Interviewer: How does the starting nanobody sit on its target, shikimate kinase from Flaviflexus? Both chains are numbered sequentially.

Target: MIILVGPPGTGVRELVTILESRGRTTVDSDRLAEEREGMPLSDLAISGGPTRYAEAERDAALAALDSGADIVVLGSGALGNAEGDDQGAAVRSRIDHAIAAGATKVFLTAAPKQLLDRSGLNVPRSVAIGSPRSMYLTQLKSRSPLYEADAAVVDTTDGDWEALADQIETL

Starting binder: QLQLVESGGGLVQAGGSLRLSCTASGSALGMGWFRQGPGKEREFVAYINLKGGRTYYADSVKGRFTISRDNAKNTLYLQMNSLKSEDTAVYYCAALINPAGILLVWGKGTRVTVSS

The two are predicted to dock like this:
Amino acid sequence: MIILVGPPGTGVRELVTILESRGRTTVDSDRLAEEREGMPLSDLAISGGPTRYAEAERDAALAALDSGADIVVLGSGALGNAEGDDQGAAVRSRIDHAIAAGATKVFLTAAPKQLLDRSGLNVPRSVAIGSPRSMYLTQLKSRSPLYEADAAVVDTTDGDWEALADQIETL
Amino acid sequence: QLQLVESGGGLVQAGGSLRLSCTASGSALGMGWFRQGPGKEREFVAYINLKGGRTYYADSVKGRFTISRDNAKNTLYLQMNSLKSEDTAVYYCAALINPAGILLVWGKGTRVTVSS
Repeated sequence: MIILVGPPGTGVRELVTILESRGRTTVDSDRLAEEREGMPLSDLAISGGPTRYAEAERDAALAALDSGADIVVLGSGALGNAEGDDQGAAVRSRIDHAIAAGATKVFLTAAPKQLLDRSGLNVPRSVAIGSPRSMYLTQLKSRSPLYEADAAVVDTTDGDWEALADQIETL
Repeated sequence: QLQLVESGGGLVQAGGSLRLSCTASGSALGMGWFRQGPGKEREFVAYINLKGGRTYYADSVKGRFTISRDNAKNTLYLQMNSLKSEDTAVYYCAALINPAGILLVWGKGTRVTVSS
């Protein structure tokens, strides 16, 4: 089992599409959460709030890790928001158990500019509250230690998806 | 540069009705209403996903409030019926502009006061 973690904007969908074309079974915990909740995750986050979103994300991540798929993609908040965060503790413990049983954790990352570009955050915005780029980067900084823990790091900045898929399959 | 302009707030007696409006200067993926009562945190009221038209309501307003959109006018409405004193708050229009980071743009708010 290969467990893919990281922030939004790494190009994980492009990478997973190639791995699927090579015969790998895949599960995406965010898609599983949407199926289980019967709504898009953005609708859940807005209408249900941060607690409901975190519970749905956790439960779907645990189900994805137990799916038997070759490739498991976890939601960006599934490991929590900072080191020692109780919110992600169950998922982190399940990942540690999977690694001990021979799974590989992979932290997908890219240059911050590329992450922002792929996430659609490089457009100027007029907002009454906060900066979307600043909020994204603050969250990335606080979550990065959780992504990096016991992980192979794979940089997707250049977007060479075939070579990145080869790299992941040789870990 | 998405801007949101709310209107329609005011003073109303309990049991009365008001209609809030929010005009958007650009496109959004979804739009909704939040409110903040005196000394309280901002809370969810209603939301419409503009891609599929699905609507969501807080339990406290179900059956009394109706969210709708006029696509031609790029305007969001909140019809508020059977108003209660606990509905007294500043009502904020919000627009979802990026689902990946759950990025909301907010209006300035419009005040609703429900007197008994």

Designer: Binder Phe34, Phe44, Tyr47, Leu96 and Leu104 gather around the target's helical Ile46, while binder Asn49 and Tyr56 hydrogen-bond to target Asp43. The binder's CDR3 loop reaches target Ser119 and Pro132. All structures and binding effects here are computed estimates awaiting experimental confirmation.

Interviewer: With that as the reference, how does the Ile97 to Trp variant bind?

Designer: Far more weakly, by prediction. Binder Ile97 has no stable target contact, yet the variant cannot be placed reliably. Tryptophan may disturb the loop's shape.

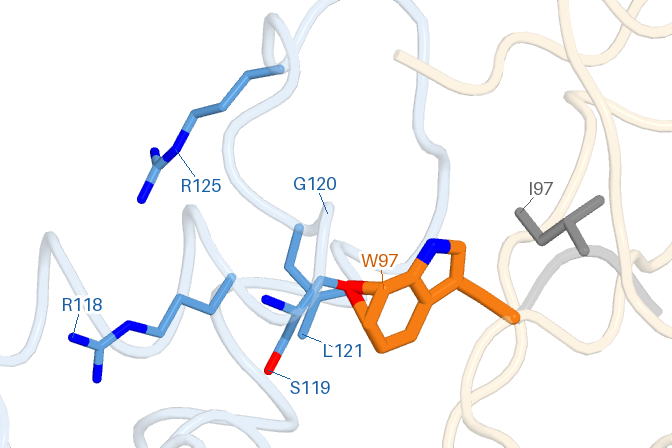
Ile97 to Trp near target Ser119, Leu121 and Arg125, with the old side chain gray, the new orange and target residues blue. The close-ups each come from a single predicted structure, whose polar contacts are dashed; the text goes by what most predictions agree on, which may be fewer bonds.

Interviewer: Is binding gained or reduced with Ala100 to Leu?

Designer: Predicted binding is reduced. Alanine grazes target loop residue Pro8; leucine presses against it and the binder shifts, suggesting limited room.

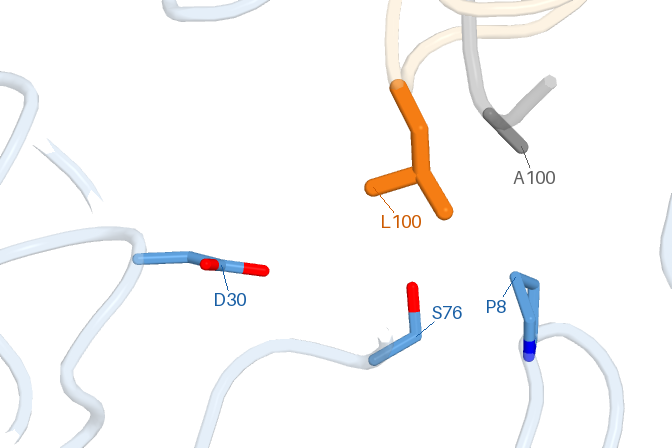
Ala100 to Leu, with target Pro8, Asp30 and Ser76.

Interviewer: Does Asn49 to Arg compromise binding?

Designer: Yes, it is predicted to. A salt bridge replaces the hydrogen bond to target Asp43, but the binder moves, gaining contacts elsewhere while its Arg54 loses a hydrogen bond to target Gly38. Arginine may be too long here.

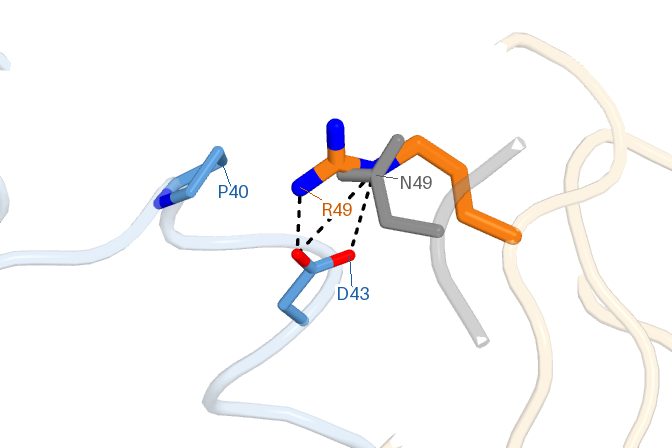
Asn49 to Arg, with target Pro40 and Asp43.

Interviewer: What consequence do Asn98 to Tyr and Leu103 to Phe have together?

Designer: Computed binding becomes weaker. Both rings reach target Tyr136 in a shifted pose, but binder Asn98's hydrogen bond to the target's Ser119 backbone disappears. Either swap could be responsible.

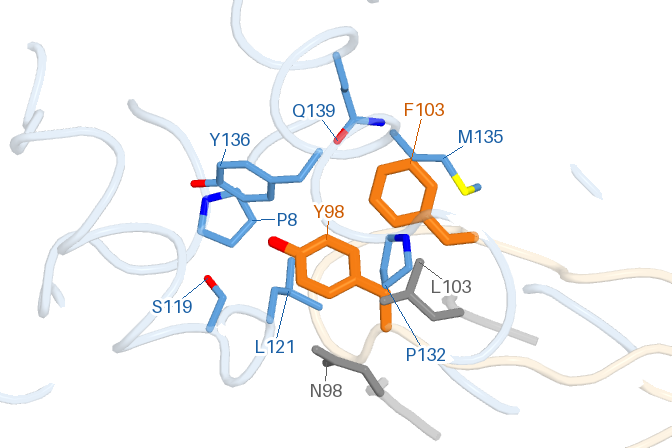
Asn98 to Tyr and Leu103 to Phe, with target Ser119, Met135 and Tyr136.

Interviewer: Would the Arg54 to Ile variant bind better or worse?

Designer: Far worse than the reference, by prediction, with no dependable pose. Arginine donates a hydrogen bond to the backbone of target loop residue Gly38, which isoleucine's side chain cannot do.

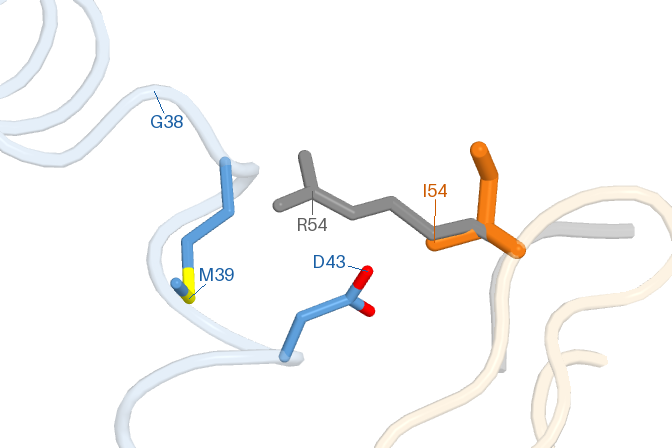
Arg54 to Ile, overlaid on the reference pose near target Gly38, Met39 and Asp43.

Interviewer: How does Arg54 to Leu with Leu96 to Trp compare?

Designer: It is expected to bind far more weakly, and its placement is uncertain. Leucine cannot bond to target Gly38 either, and tryptophan may crowd target Ile46, though this trial cannot separate the effects.

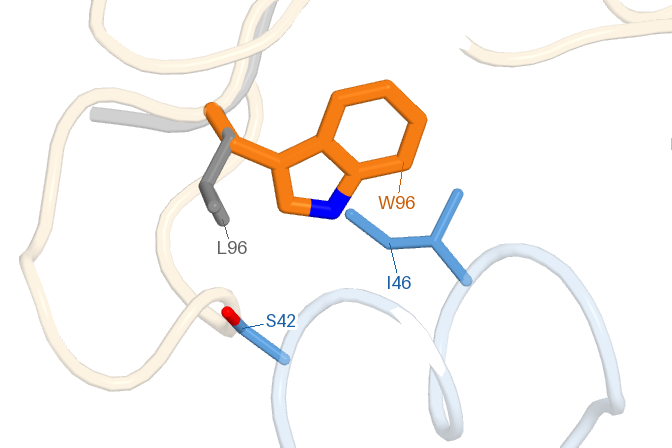
Leu96 to Trp, overlaid on the reference pose near target Ser42 and Ile46.

Interviewer: Is binding gained or reduced with Asn49 to Gln plus Tyr56 to Trp?

Designer: Greatly reduced in the prediction, with no convincing pose. Both original residues hydrogen-bond to target Asp43, and larger replacements may spoil that geometry.

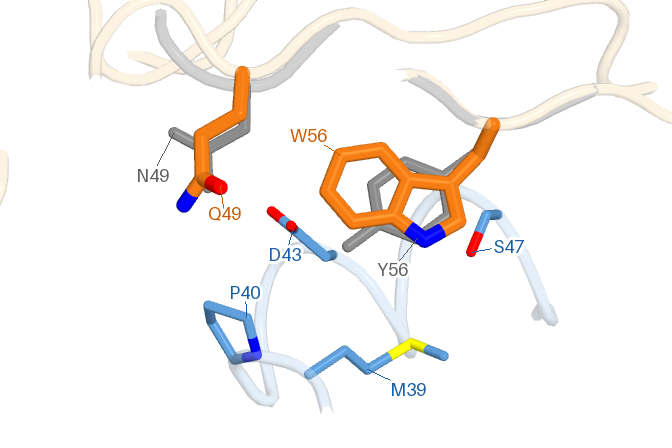
Asn49 to Gln and Tyr56 to Trp, overlaid on the reference pose near target Asp43 and Ser47.

Interviewer: Do Ile97 to Asp and Leu104 to Lys compromise binding?

Designer: Yes, predicted binding suffers badly, and no reliable pose emerges. Both swaps put charge at hydrophobic positions, which may be costly where binder Leu104 meets target Ile46.

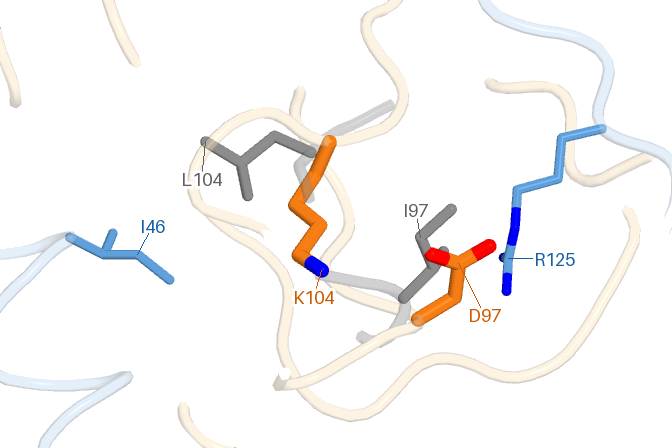
Ile97 to Asp and Leu104 to Lys, overlaid on the reference pose near target Ile46 and Arg125.

Interviewer: What follows from Pro99 to Ala with Leu103 to Tyr?

Designer: Modelled binding becomes stronger, making this the reference. Alanine gives up a faint contact with target Ser42. Where leucine met target Pro132, tyrosine also covers Leu121, Met135 and Tyr136. That broader packing plausibly helps, though neither swap is isolated.

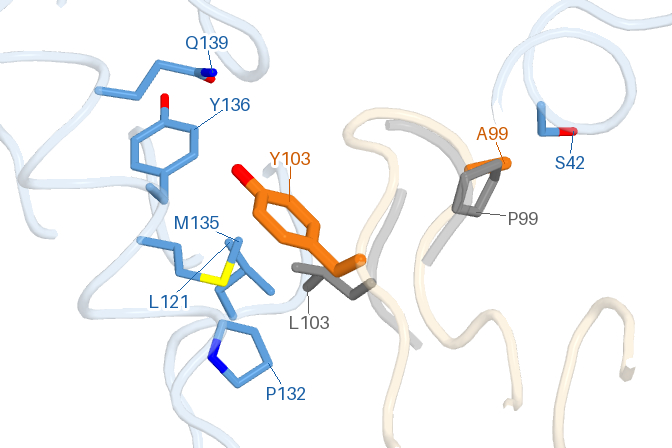
Pro99 to Ala and Leu103 to Tyr, with target Ser42, Pro132 and Tyr136.

Interviewer: Would Arg54 to Val make this reference bind better or worse?

Designer: Far worse, by prediction, again without a trustworthy pose. Valine, like isoleucine and leucine, lacks a side-chain donor for target Gly38, suggesting that arginine's reach and polarity matter.

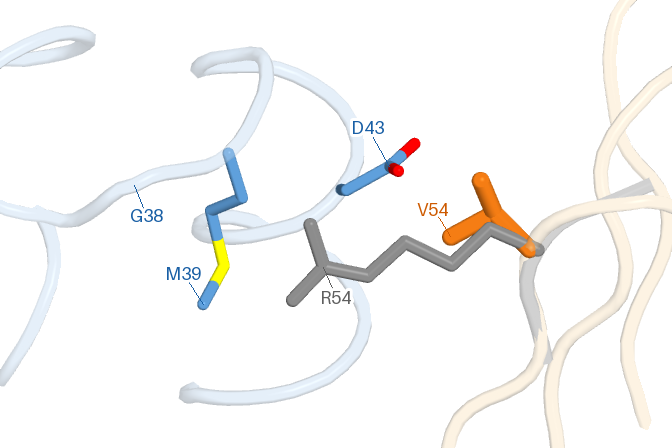
Arg54 to Val, overlaid on the reference pose near target Gly38, Met39 and Asp43.

Interviewer: How does a variant with Leu29 to His and Gly101 to Ile bind?

Designer: More tightly, as modelled, so both swaps enter the reference. Histidine only brushes target Ser42. Isoleucine meets target Leu121, Pro132, Met135, Tyr136 and Gln139, where glycine had no lasting contact. Meanwhile, binder Tyr103 trades target Leu121 and Tyr136 for Ser131, and binder Leu96 eases off target Ile46. Covering the largely hydrophobic patch may explain the gain, but histidine could contribute.

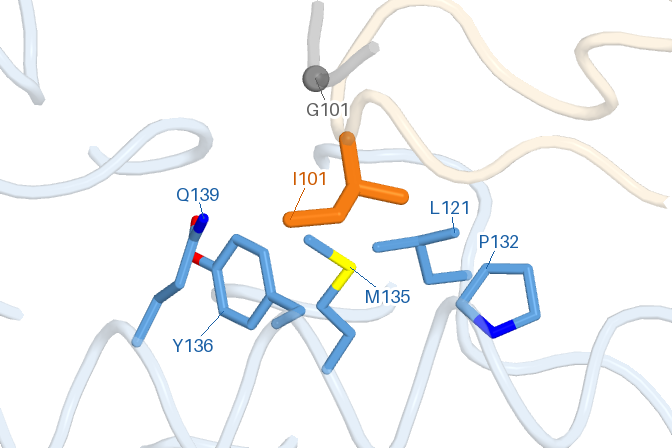
Gly101 to Ile, with target Leu121, Pro132, Met135, Tyr136 and Gln139.

Interviewer: Does Ala100 to Ser compromise binding?

Designer: No, predicted binding roughly matches the reference, which keeps alanine. Both small side chains lightly touch target Pro8 and Ser119, so the hydroxyl apparently adds little.

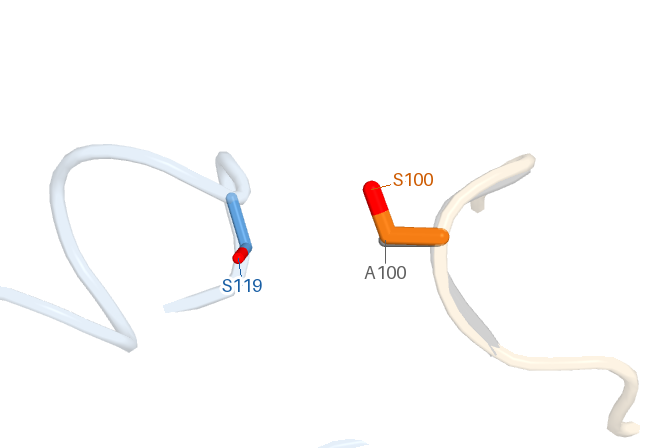
Ala100 to Ser, with target Ser119.

Interviewer: What consequence does Ala99 to Val have?

Designer: Computed binding strengthens, and valine joins the reference. Either residue only skims target Ser42. Binder Ala100 settles against target Pro8, while binder Asn98 loses a hydrogen bond to target Gly120. The contacts don't clearly explain the gain; branched valine might steady the loop.

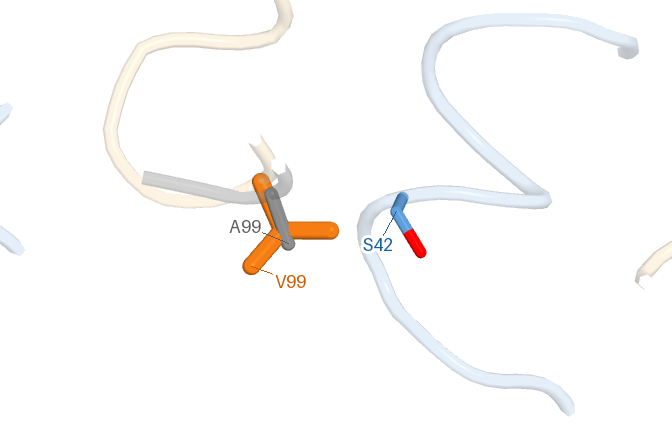
Ala99 to Val, with target Ser42.

Interviewer: Would the Tyr56 to Val variant bind better or worse?

Designer: Worse, by prediction. Valine still meets target Ser47 but loses Met39 and Asp43, including the hydrogen bond. A new salt bridge from binder Arg54 to target Asp43 apparently cannot compensate.

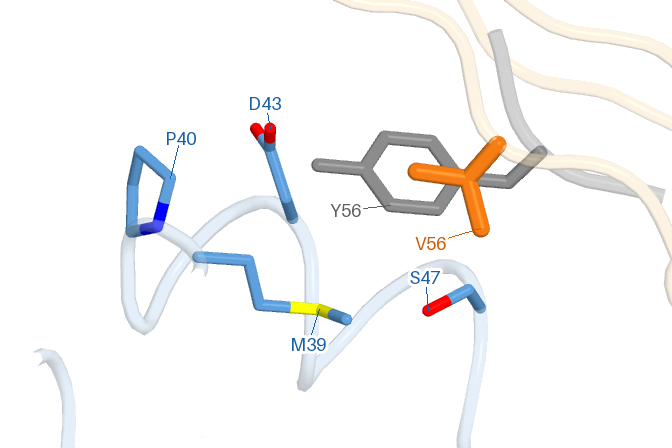
Tyr56 to Val, with target Met39, Asp43 and Ser47.

Interviewer: How does Ile101 to His compare with the reference?

Designer: It is predicted to bind far more weakly. Histidine keeps target Tyr136 and gains contacts, including a hydrogen bond to target Ser119, but leaves Pro132 and Met135. Those nonpolar helix residues probably suit isoleucine better.

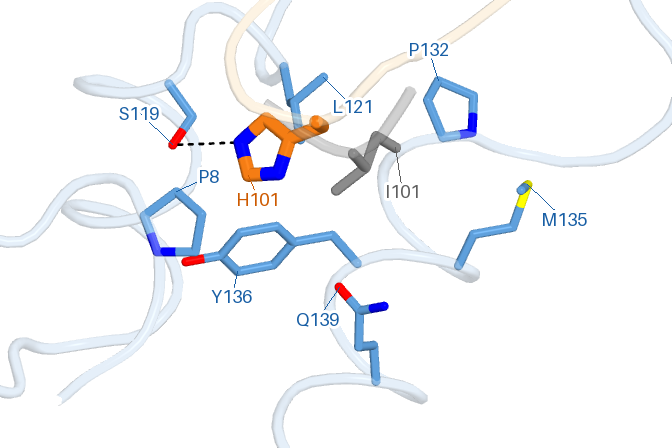
Ile101 to His, with target Ser119, Pro132, Met135 and Tyr136.

Interviewer: Is binding gained or reduced with Leu96 to Asp?

Designer: Reduced, as computed. Leucine now only grazes target Ser42 and Ile46. Aspartate sits against Ile46, probably a poor home for a charge, and binder Asn98 loses its hold on target Ser119 and Leu121.

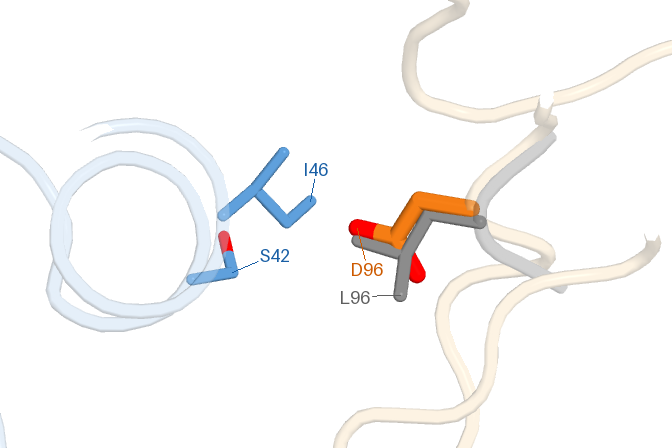
Leu96 to Asp, with target Ser42 and Ile46.

Interviewer: Do Val99 to Gly and Ile102 to Leu compromise binding?

Designer: Yes, severely in the prediction. Leucine keeps target Ser42 and Ala45 and adds target Tyr53, glycine still skims Ser42, and binder Ala100 loses its packing against target Pro8. These modest changes hardly explain the drop; glycine may loosen the loop.

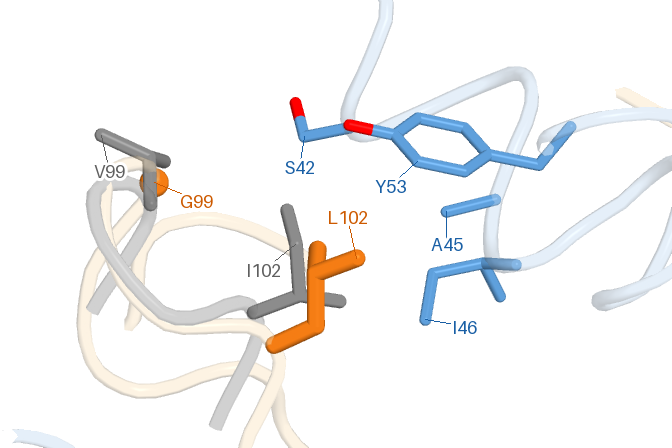
Val99 to Gly and Ile102 to Leu, with target Ser42, Ala45 and Tyr53.

Interviewer: What happens with Asn98 to Gly and Tyr103 to Leu?

Designer: Predicted binding becomes much weaker. Glycine loses the hydrogen bond to target Ser119 and the contact with Leu121. Leucine trades target Ser131 for Leu121, and binder Ile101 slips off target Pro132 and Met135. The loop's residues seem to support one another, though the swaps' shares are unknown.

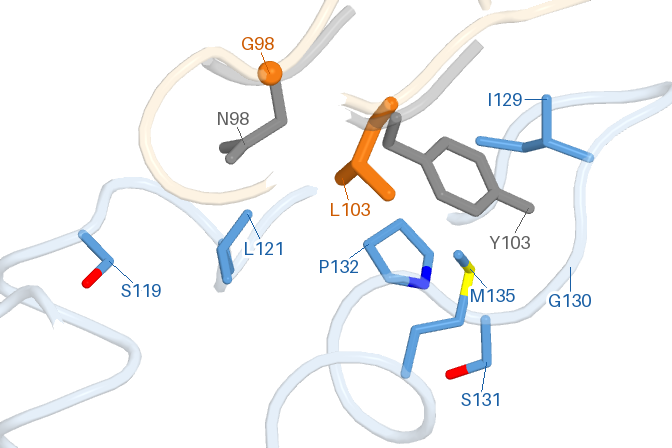
Asn98 to Gly and Tyr103 to Leu, with target Ser119, Leu121, Pro132 and Met135.

Interviewer: Which design ranks best overall?

Designer: The one carrying Leu29 to His, Pro99 to Val, Gly101 to Ile and Leu103 to Tyr. It is predicted to bind far better than the start, with a confidently modelled interface.

Its sequence: QLQLVESGGGLVQAGGSLRLSCTASGSAHGMGWFRQGPGKEREFVAYINLKGGRTYYADSVKGRFTISRDNAKNTLYLQMNSLKSEDTAVYYCAALINVAIIYLVWGKGTRVTVSS

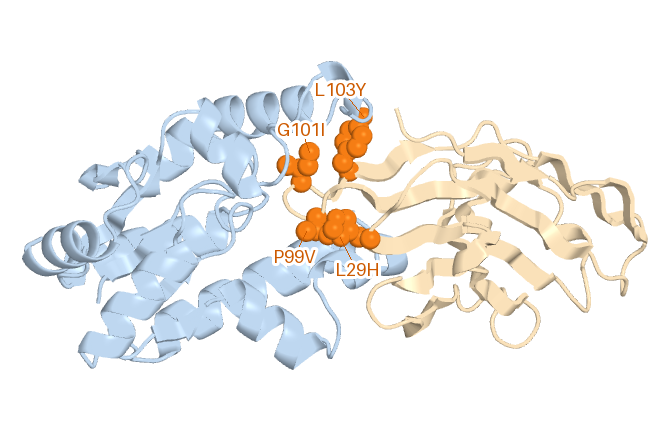
The final complex, with the target pale blue, the binder pale orange and side chains that differ from the start as orange spheres.

Interviewer: What does this target want from a binder?

Designer: The predictions favor hydrophobic cover for target Ile46 from binder Phe34, Phe44, Tyr47 and Leu104, with binder Ile102 against target Ser42 and Ala45. They favor keeping hydrogen bonds from binder Asn49 and Tyr56 to target Asp43, and from binder Arg54 and Asn98 to the target backbone at Gly38 and Ser119, respectively.

In the binder's loop, they favor valine at 99, a small residue at 100, and aliphatic Ile101 with aromatic Tyr103 over target Pro132 and Met135. Evidence for binder positions 98, 102, 103 and 104 comes only from paired swaps.

They argue against aliphatic replacements for binder Arg54 or Tyr56, arginine at 49, extra bulk at 97 or 100, histidine at 101, and charge beside target Ile46.